# Side-chain requirements of a minibinder against Rhodothermus FliT

A binder for this site on the Rhodothermus flagellar protein FliT has to cover a chemically mixed surface. Leucines, valines and aromatic residues lie along the target's helices, interspersed with arginines and glutamates. Burying the nonpolar groups is generally favorable, whereas removing water from a charged group is costly unless a polar partner replaces it.

Target sequence: MSEHDTLALLREILDLGEAVEQALINHEFEKLQELVSRRGTLVEQLRDHEPPNGFDPEWEVLRVALTAQHRRLQELLSQTEQRLTRSLVELEQYKQARQHYQEETAPKRSVLRAGLQG

Starting minibinder, 89 residues: METLNERVKKVVEAAEEEARRIEEELRRKYPSGEERRKFRKEFVEKKEELAKRVHDAVMALIKESKPSPEEETLAKLILSFFVFMLLLL

Structure prediction before any mutation:
Amino acid sequence: MSEHDTLALLREILDLGEAVEQALINHEFEKLQELVSRRGTLVEQLRDHEPPNGFDPEWEVLRVALTAQHRRLQELLSQTEQRLTRSLVELEQYKQARQHYQEETAPKRSVLRAGLQG
Amino acid sequence: METLNERVKKVVEAAEEEARRIEEELRRKYPSGEERRKFRKEFVEKKEELAKRVHDAVMALIKESKPSPEEETLAKLILSFFVFMLLLL
């Protein structure tokens, strides 16, 4: 509830944001889900704290760092979304091809897919 | 067809534009430095109202589309970063 506690919370949010960046770069989606939840909890806690004093030099350093991190995360999220969208389209095309093949010639065959998509 | 993430991005982009309009309106309403506390108070209130609407809209989109875990994680990340930037500014 003090301004000092607000800056500490913002520092923790910055640290978690760095971990989110790494998880995005490394495609660690289970870890990413945990990190997002933790960061979201801290962001919700900001509503219970006083806004930072605009004249505090530590706030200025944090604000710049958080703004820069936000811009990097937006770019990483855009890149990750494009990659996931491409992967989902490819999976759907595979499912449709498999389904179509089964309808044409239901009693046969398996094309082993496990090694092809891994 | 629009993906979940495209729909979520549209919601967030519209909200970012609304936040800019809110700030512009409040700067006209409270132009002097002596009114800075009134400006900040009303800005925080309007940003919290906006954040709640956006959160509810995005969560409704998530429930509606029944996304993969990866799609859901990305949608929640987009929402989380929007809410954070709204509170930061």
């Amino acid at each position: 509830m003090s301004e000092h506690d607000t800056l500490a919370l913002l520092r923790e949010i910055l640290d978690l944001g760095e971990a989110v960046e790494q998880a995005l770069i490394n495609h660690e989606f289970e870890k990413l889900q945990e990190l997002v939840s933790r960061r979201g909890t801290l962001v919700e806690q900001l509503r219970d704290h006083e806004p930072p004093n605009g004249f505090d030099p530590e706030w200025e350093v944090l604000r710049v760092a958080l703004t820069a991190q936000h811009r990097r995360l937006q770019e990483l999220l855009s890149q990750t979304e494009q990659r996931l969208t491409r992967s989902l389209v490819e999976l759907e095309q595979y499912k449709q091809a498999r389904q179509h093949y089964q309808e044409e010639t239901a009693p046969k065959r398996s094309v082993l897919r496990a090694g092809l998509q891994g | 067809m629009e993906t979940l993430n495209e729909r979520v991005k549209k919601v967030v982009e519209a909200a970012e534009e609304e936040a800019r309009r809110i700030e512009e309106e409040l700067r006209r309403k409270y132009p002097s430095g002596e009114e800075r506390r009134k400006f900040r108070k009303e800005f925080v209130e309007k940003k919290e109202e906006l954040a709640k609407r956006v959160h509810d809209a995005v969560m409704a989109l998530i429930k509606e589309s029944k996304p993969s875990p990866e799609e859901e994680t990305l949608a929640k990340l987009i929402l989380s970063f929007f809410v954070f930037m709204l509170l930061l500014l």

Each step introduces one mutation into the template, meaning the best design up to that point. All structures are predictions, and all changes in binding are a computational model's assessment of them, not measurements.

## Step 1. p.Asn5Ser

The mutation p.Asn5Ser, in binder helix 1, leaves computed binding about level. Asparagine and the shorter serine both rest against target Glu81, suggesting that the amide adds little of its own. The starting design remains the template.

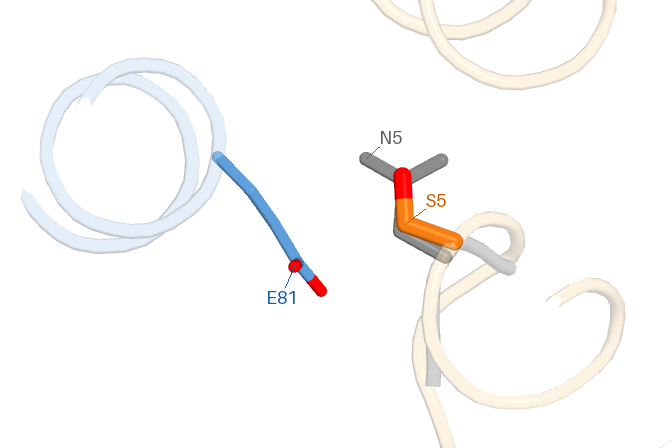
The p.Asn5Ser site beside target Glu81, with the old side chain in gray, the new one in orange and the target in blue. Throughout, dashed lines are the polar contacts of just the one model drawn; some don't hold up in repeat predictions, and the text doesn't count them.

## Step 2. p.Met85Ile

In helix 3, p.Met85Ile performs on a par with the template in silico. Flexible methionine and branched isoleucine each lie against target His70, so either nonpolar shape appears adequate to cover the ring. The binder keeps Met85.

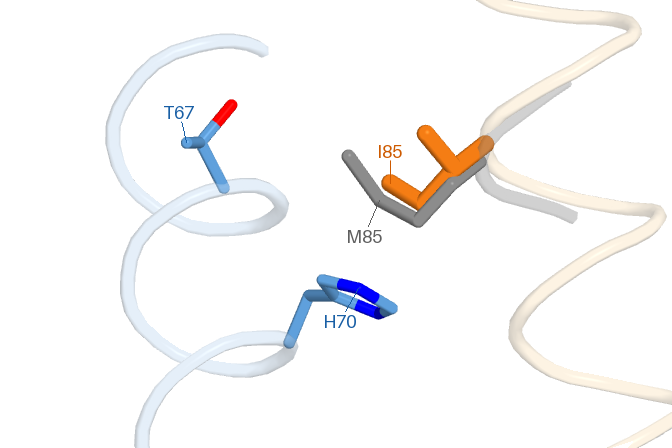
Binder p.Met85Ile with target Thr67 and His70.

## Step 3. p.Leu74Ile

The helix 3 variant p.Leu74Ile is roughly equivalent by the score. Leucine meets target Thr80 and Leu84, while isoleucine meets target Leu77 and Thr80. Trading one target leucine for another plausibly preserves a similar amount of nonpolar burial. The template is unchanged.

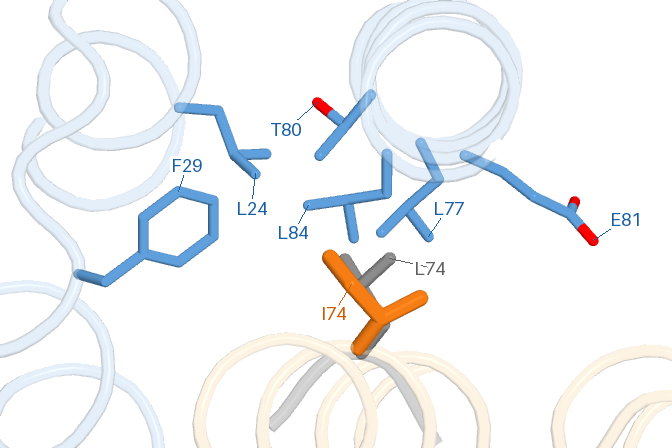
The p.Leu74Ile site among target residues including Leu77, Thr80 and Leu84.

## Step 4. p.Glu16Asp

Computed binding hardly moves with p.Glu16Asp. This helix 1 mutation shortens the side chain while conserving its negative charge, and neither acid engages the target consistently. Binder Glu16 stays.

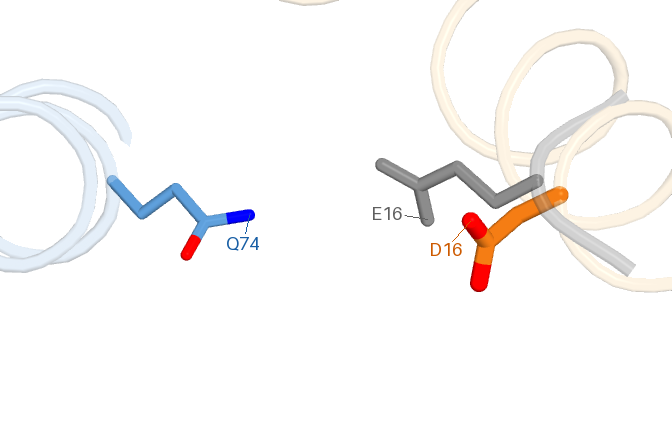
Binder p.Glu16Asp, shown with target Gln74.

## Step 5. p.Leu74Asn

With p.Leu74Asn, the design underperforms the template in silico. The original leucine sits against target Thr80 and Leu84, but the variant cannot be placed reliably on FliT, so its contacts are unknown. Since isoleucine is tolerated here, the likely problem is polarity: an amide gives up water and finds few hydrogen-bond partners on a largely nonpolar patch. Binder Leu74 is retained.

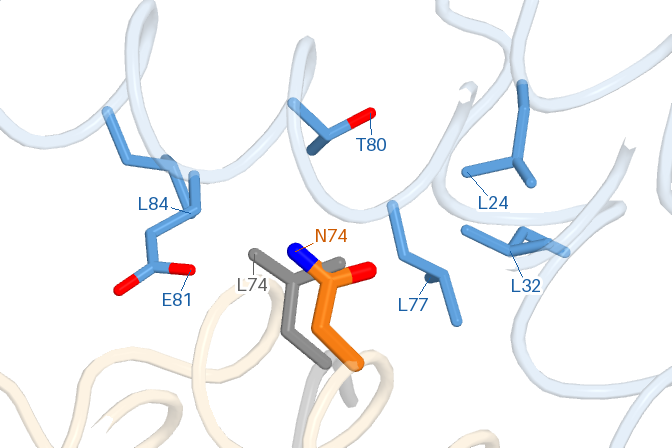
The p.Leu74Asn site with target Leu24, Leu32, Leu77, Thr80, Glu81 and Leu84.

## Step 6. p.Arg53Lys

In helix 2, p.Arg53Lys makes no appreciable difference to computed binding. Both residues are positively charged, and neither has a persistent partner on FliT, which is consistent with the neutral result. The mutation is not adopted.

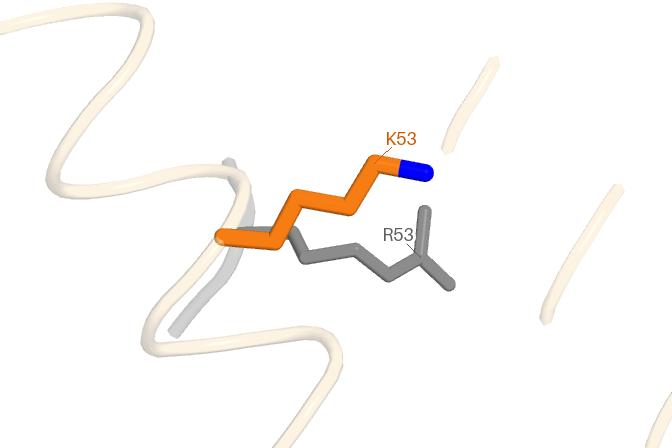
Binder p.Arg53Lys, with no target residue near enough to be drawn.

## Step 7. p.Phe84Tyr

The mutation p.Phe84Tyr, in helix 3, is inferior by the score. Binder Phe84 occupies a mostly aliphatic pocket formed by target Ile13, Arg39, Val43, Leu46 and Leu66. No trustworthy binding arrangement is predicted for the tyrosine variant. Its added hydroxyl may crowd the pocket or be buried without a partner, although neither explanation can be checked against new contacts. The template stands.

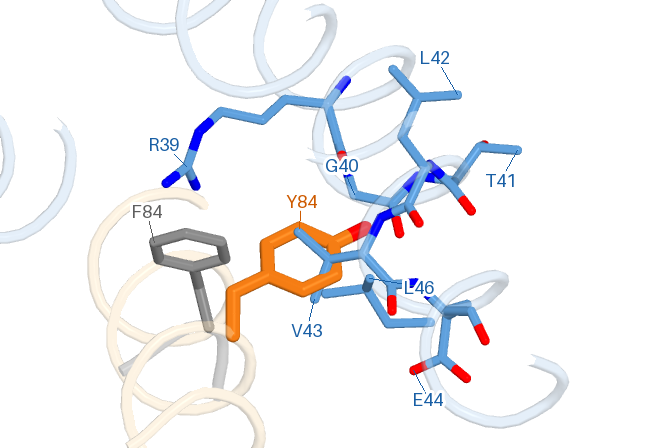
The p.Phe84Tyr variant laid onto the earlier design's pose, near target Arg39, Gly40, Val43 and Leu46.

## Step 8. p.Phe84Leu

With p.Phe84Leu, computed binding goes up sharply. Leucine keeps the contacts with target Ile13, Val43 and Leu66 and gives up those with target Arg39 and Leu46. Elsewhere, binder Arg40 gains a hydrogen bond to the backbone of target Pro52, binder Thr73 reaches target Val36, and binder Leu77 reaches target Leu73.

Taken with the tyrosine result, this suggests that an aromatic ring is too bulky for the pocket and that a smaller aliphatic group lets the binder seat more closely. A residue can thus touch less of the target and still serve the interface better. This variant becomes the template.

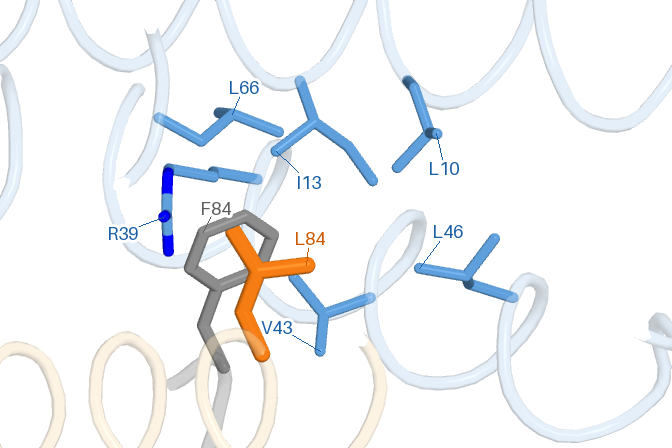
Binder p.Phe84Leu amid target Leu10, Ile13, Arg39, Val43, Leu46 and Leu66.

## Step 9. p.Leu88Phe

Near the end of helix 3, p.Leu88Phe roughly matches the new template in silico. The ring retains leucine's contacts with target Trp59, Arg63 and Leu66 but loses target Leu10. Binder Leu87 picks up target Trp59, while binder Met85 parts from target Leu66 and Thr67, and binder Leu77 from target Leu73. The added bulk seems to redistribute packing without net benefit, and binder Leu88 stays.

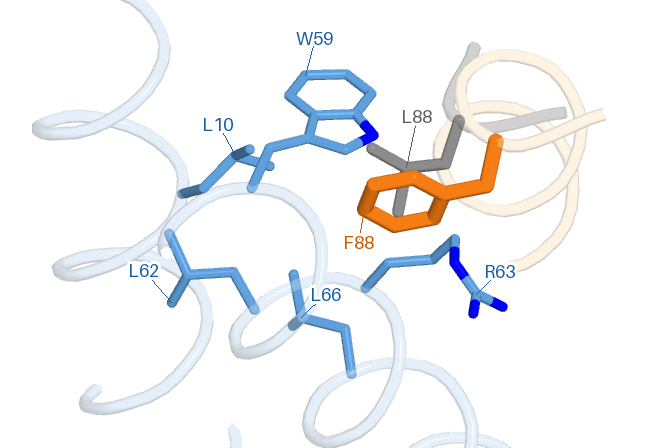
The p.Leu88Phe site with target Leu10, Trp59, Leu62, Arg63 and Leu66.

## Step 10. p.Ser80Leu

Computed binding goes down steeply with p.Ser80Leu, in the middle of helix 3. Serine forms a hydrogen bond to target Arg39; leucine forfeits it and lies against target Val36 and Gly40. The backbone of binder Leu88 gains a hydrogen bond to target Arg63, and binder Leu77 loses target Leu73.

The probable costs are an arginine deprived of its polar partner and a large side chain where the helices approach closely. This mutation alone cannot separate the two. Binder Ser80 is kept.

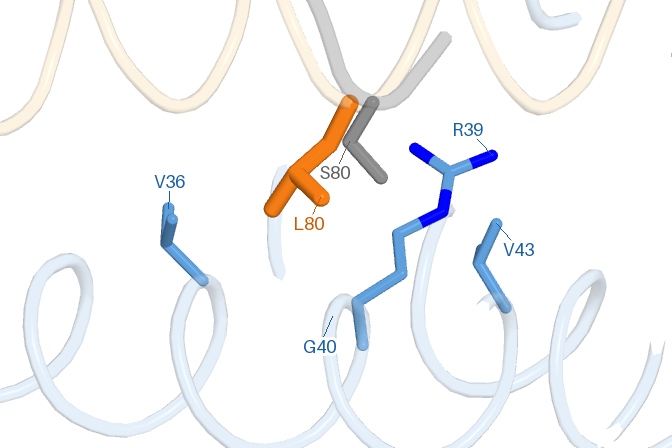
Binder p.Ser80Leu opposite target Val36, Arg39, Gly40 and Val43.

## Step 11. p.Thr73Phe

The helix 3 variant p.Thr73Phe underperforms by a wide margin in silico. Phenylalanine touches the same target residues as threonine: Leu32, Gln33 and Val36. The losses appear elsewhere, as binder Glu70, Leu77 and Met85 separate from target Phe29, Leu73 and Leu66, respectively. The ring may act as a wedge that disturbs packing along the helix. The template retains Thr73.

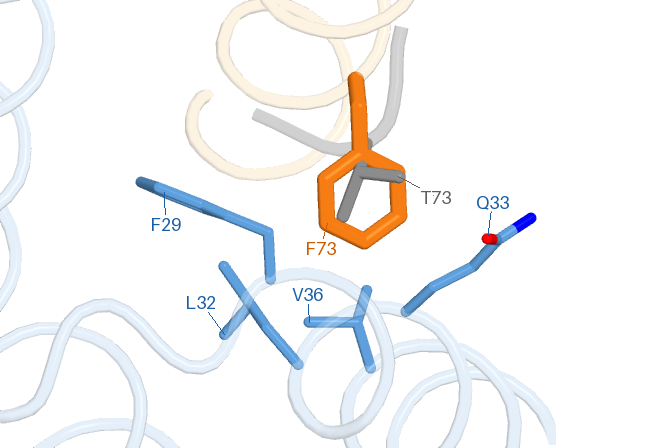
The p.Thr73Phe site beside target Phe29, Leu32, Gln33 and Val36.

## Step 12. p.Lys76Glu

The charge reversal p.Lys76Glu, also in helix 3, is about neutral by the score. Either side chain only grazes target Val36, so its charge appears to matter little. The hydrogen bond from binder Arg40 to the target Pro52 backbone disappears, as does the contact of binder Met85 with target Leu66, without evident cost. The mutation is not carried forward.

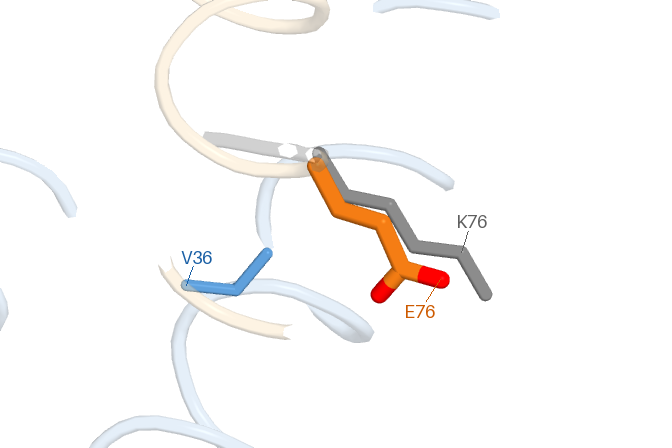
Binder p.Lys76Glu next to target Val36.

## Step 13. p.Glu48Arg

The charge reversal p.Glu48Arg, in helix 2, is superior to the template by the score. Glutamate merely brushes target Arg47. Arginine forms a salt bridge with target Glu50 and hydrogen bonds to the backbone of target Arg47 and His49, where a helix gives way to a loop. Such helix ends expose carbonyl oxygens, which probably suit the long, positively charged hydrogen-bond donor.

More of helix 2 also engages, with binder Val44, Lys52 and His55 meeting target Pro51, Arg47 and Glu44, respectively. These gains apparently outweigh the contacts that binder Thr73, Leu77 and Met85 lose with target Gln33, Leu73 and Leu66. The template now carries p.Glu48Arg + p.Phe84Leu.

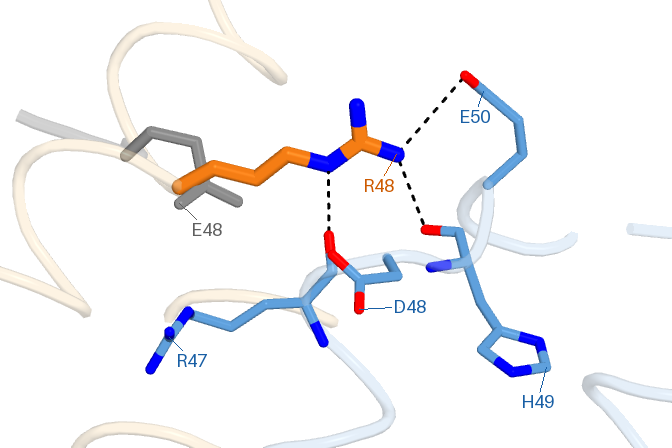
The p.Glu48Arg site with target Arg47, Asp48, His49 and Glu50.

## Step 14. p.Leu77Arg

Introducing p.Leu77Arg into helix 3 makes the design far inferior by the score. Binder Leu77 nestles against target Val20 and Val36, whereas the arginine variant yields no dependable model of the complex. Valines offer nothing to compensate a buried charge, which is the likeliest explanation, though arginine's length may contribute. The leucine remains.

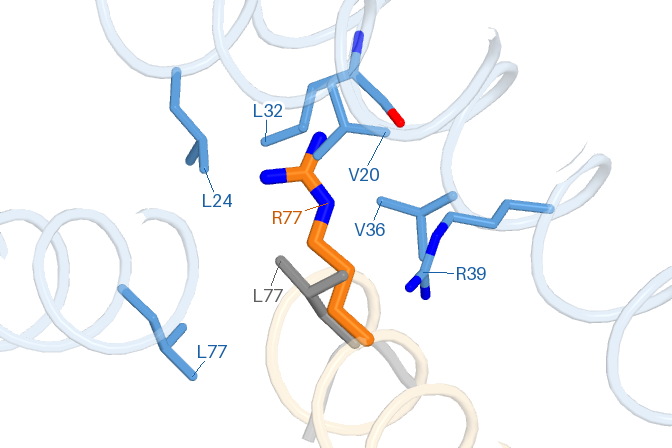
The p.Leu77Arg variant superimposed on the earlier design's pose, with target Val20, Leu24, Leu32, Val36, Arg39 and Leu77.

## Step 15. p.Phe81Leu

One turn further along helix 3, p.Phe81Leu outperforms the template in silico. Phenylalanine contacts target His70, Leu73, Gln74 and Leu77; of these, leucine keeps only His70 and Leu73. Binder Pro69 also loses target Phe29. The contacts alone do not explain the gain, although a smaller side chain may fit with less strain. The mutation joins the template.

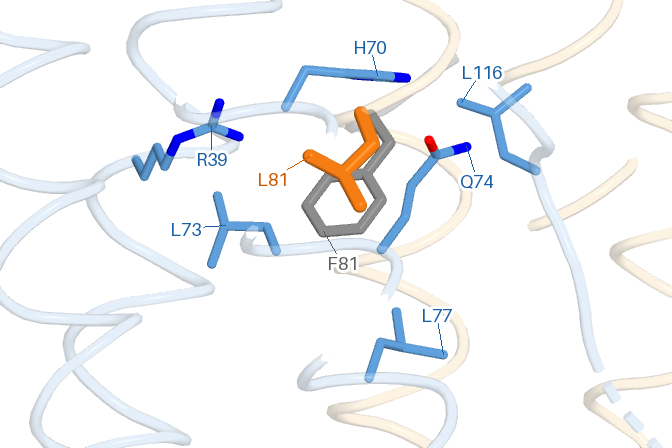
Binder p.Phe81Leu among target residues including His70, Leu73, Gln74 and Leu77.

## Step 16. p.Glu6Asp

With p.Glu6Asp in helix 1, computed binding is essentially unchanged. Neither side chain maintains contact with FliT, so shortening the acid has no obvious interaction to alter. Binder Glu6 is retained.

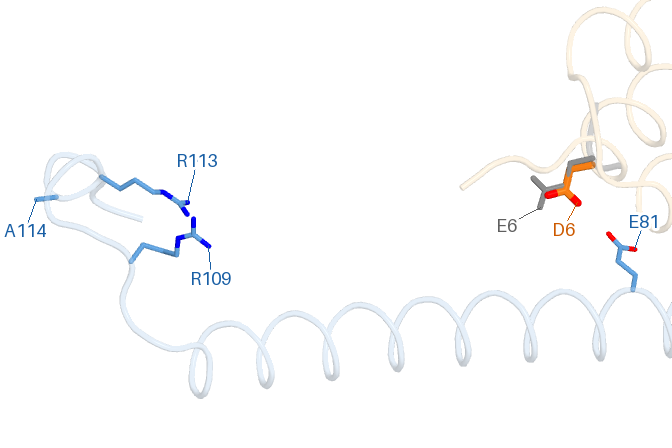
The p.Glu6Asp site, shown with target Glu81, Arg109, Arg113 and Ala114.

## Step 17. p.Leu88Ala

The helix 3 mutation p.Leu88Ala is comparable to the template by the score. Leucine here touches target Leu10 and Trp59, and alanine reaches only the former. Binder Ser80 gains target Val43 and binder Leu89 gains target Leu66, while binder Leu84 loses target Ile13. As phenylalanine is also neutral in an earlier template, this position appears to accept a broad range of nonpolar sizes. The template is unaltered.

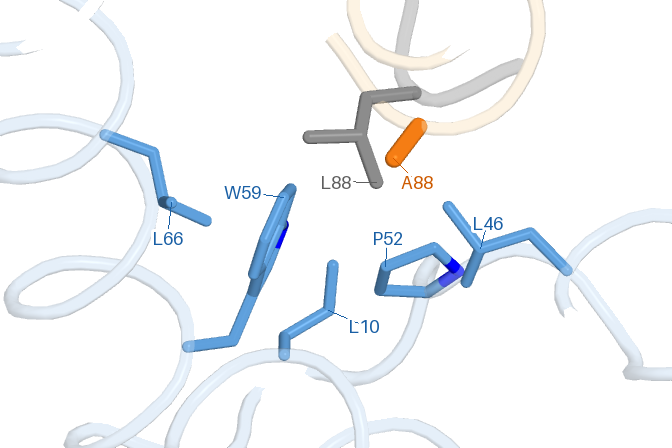
Binder p.Leu88Ala with target Leu10, Leu46, Pro52, Trp59 and Leu66.

## Step 18. p.Asn5His

In helix 1, p.Asn5His performs much like the template in silico. Asparagine now only skims target Glu81, and histidine meets it more fully. Binder Pro69 and Ser80 also gain contacts with target Phe29 and Val43, respectively. Together with the serine result, this points to a peripheral position of little influence. The binder keeps Asn5.

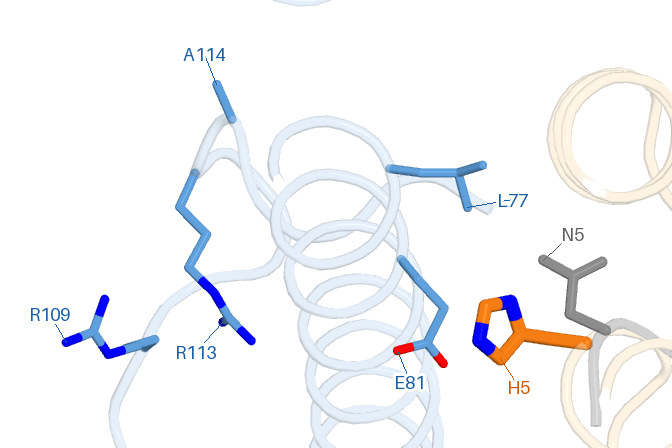
The p.Asn5His site near target Leu77, Glu81, Arg109, Arg113 and Ala114.

## Final design and predicted preferences

The best design in the series is the template established in step 15, p.Glu48Arg + p.Phe81Leu + p.Phe84Leu. It is far superior to the starting design by the score, and its interface is predicted with confidence.

Final sequence: METLNERVKKVVEAAEEEARRIEEELRRKYPSGEERRKFRKEFVEKKRELAKRVHDAVMALIKESKPSPEEETLAKLILSLFVLMLLLL

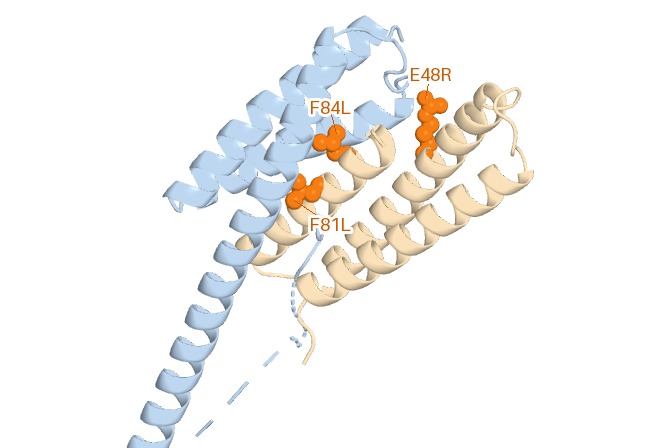
The whole final complex, with the target in pale blue, the binder in pale orange and the side chains that differ from the start as orange spheres.

The predictions favor an interface carried by medium-sized aliphatic side chains on binder helix 3. Binder Leu74 covers target Thr80 and Leu84, with isoleucine an acceptable substitute, and binder Leu77 lies against target Val20, Val36 and Leu77. Leucine is preferred to phenylalanine both at binder position 81, facing target His70 and Leu73, and especially at position 84, facing target Ile13 and Val43.

Among these leucines, the model favors keeping small residues: binder Thr73 against target Leu32 and Val36, and binder Ser80 as a hydrogen-bond partner for target Arg39. On helix 2, it favors arginine at position 48, which engages target Glu50 and the neighboring backbone. Binder positions 5, 6, 16, 53, 76, 85 and 88 are largely indifferent to the substitutions examined.

To preserve predicted binding, a design should avoid a polar amide at binder position 74, a buried positive charge at 77, bulky nonpolar groups at 73 and 80, and aromatic rings at 81 and 84.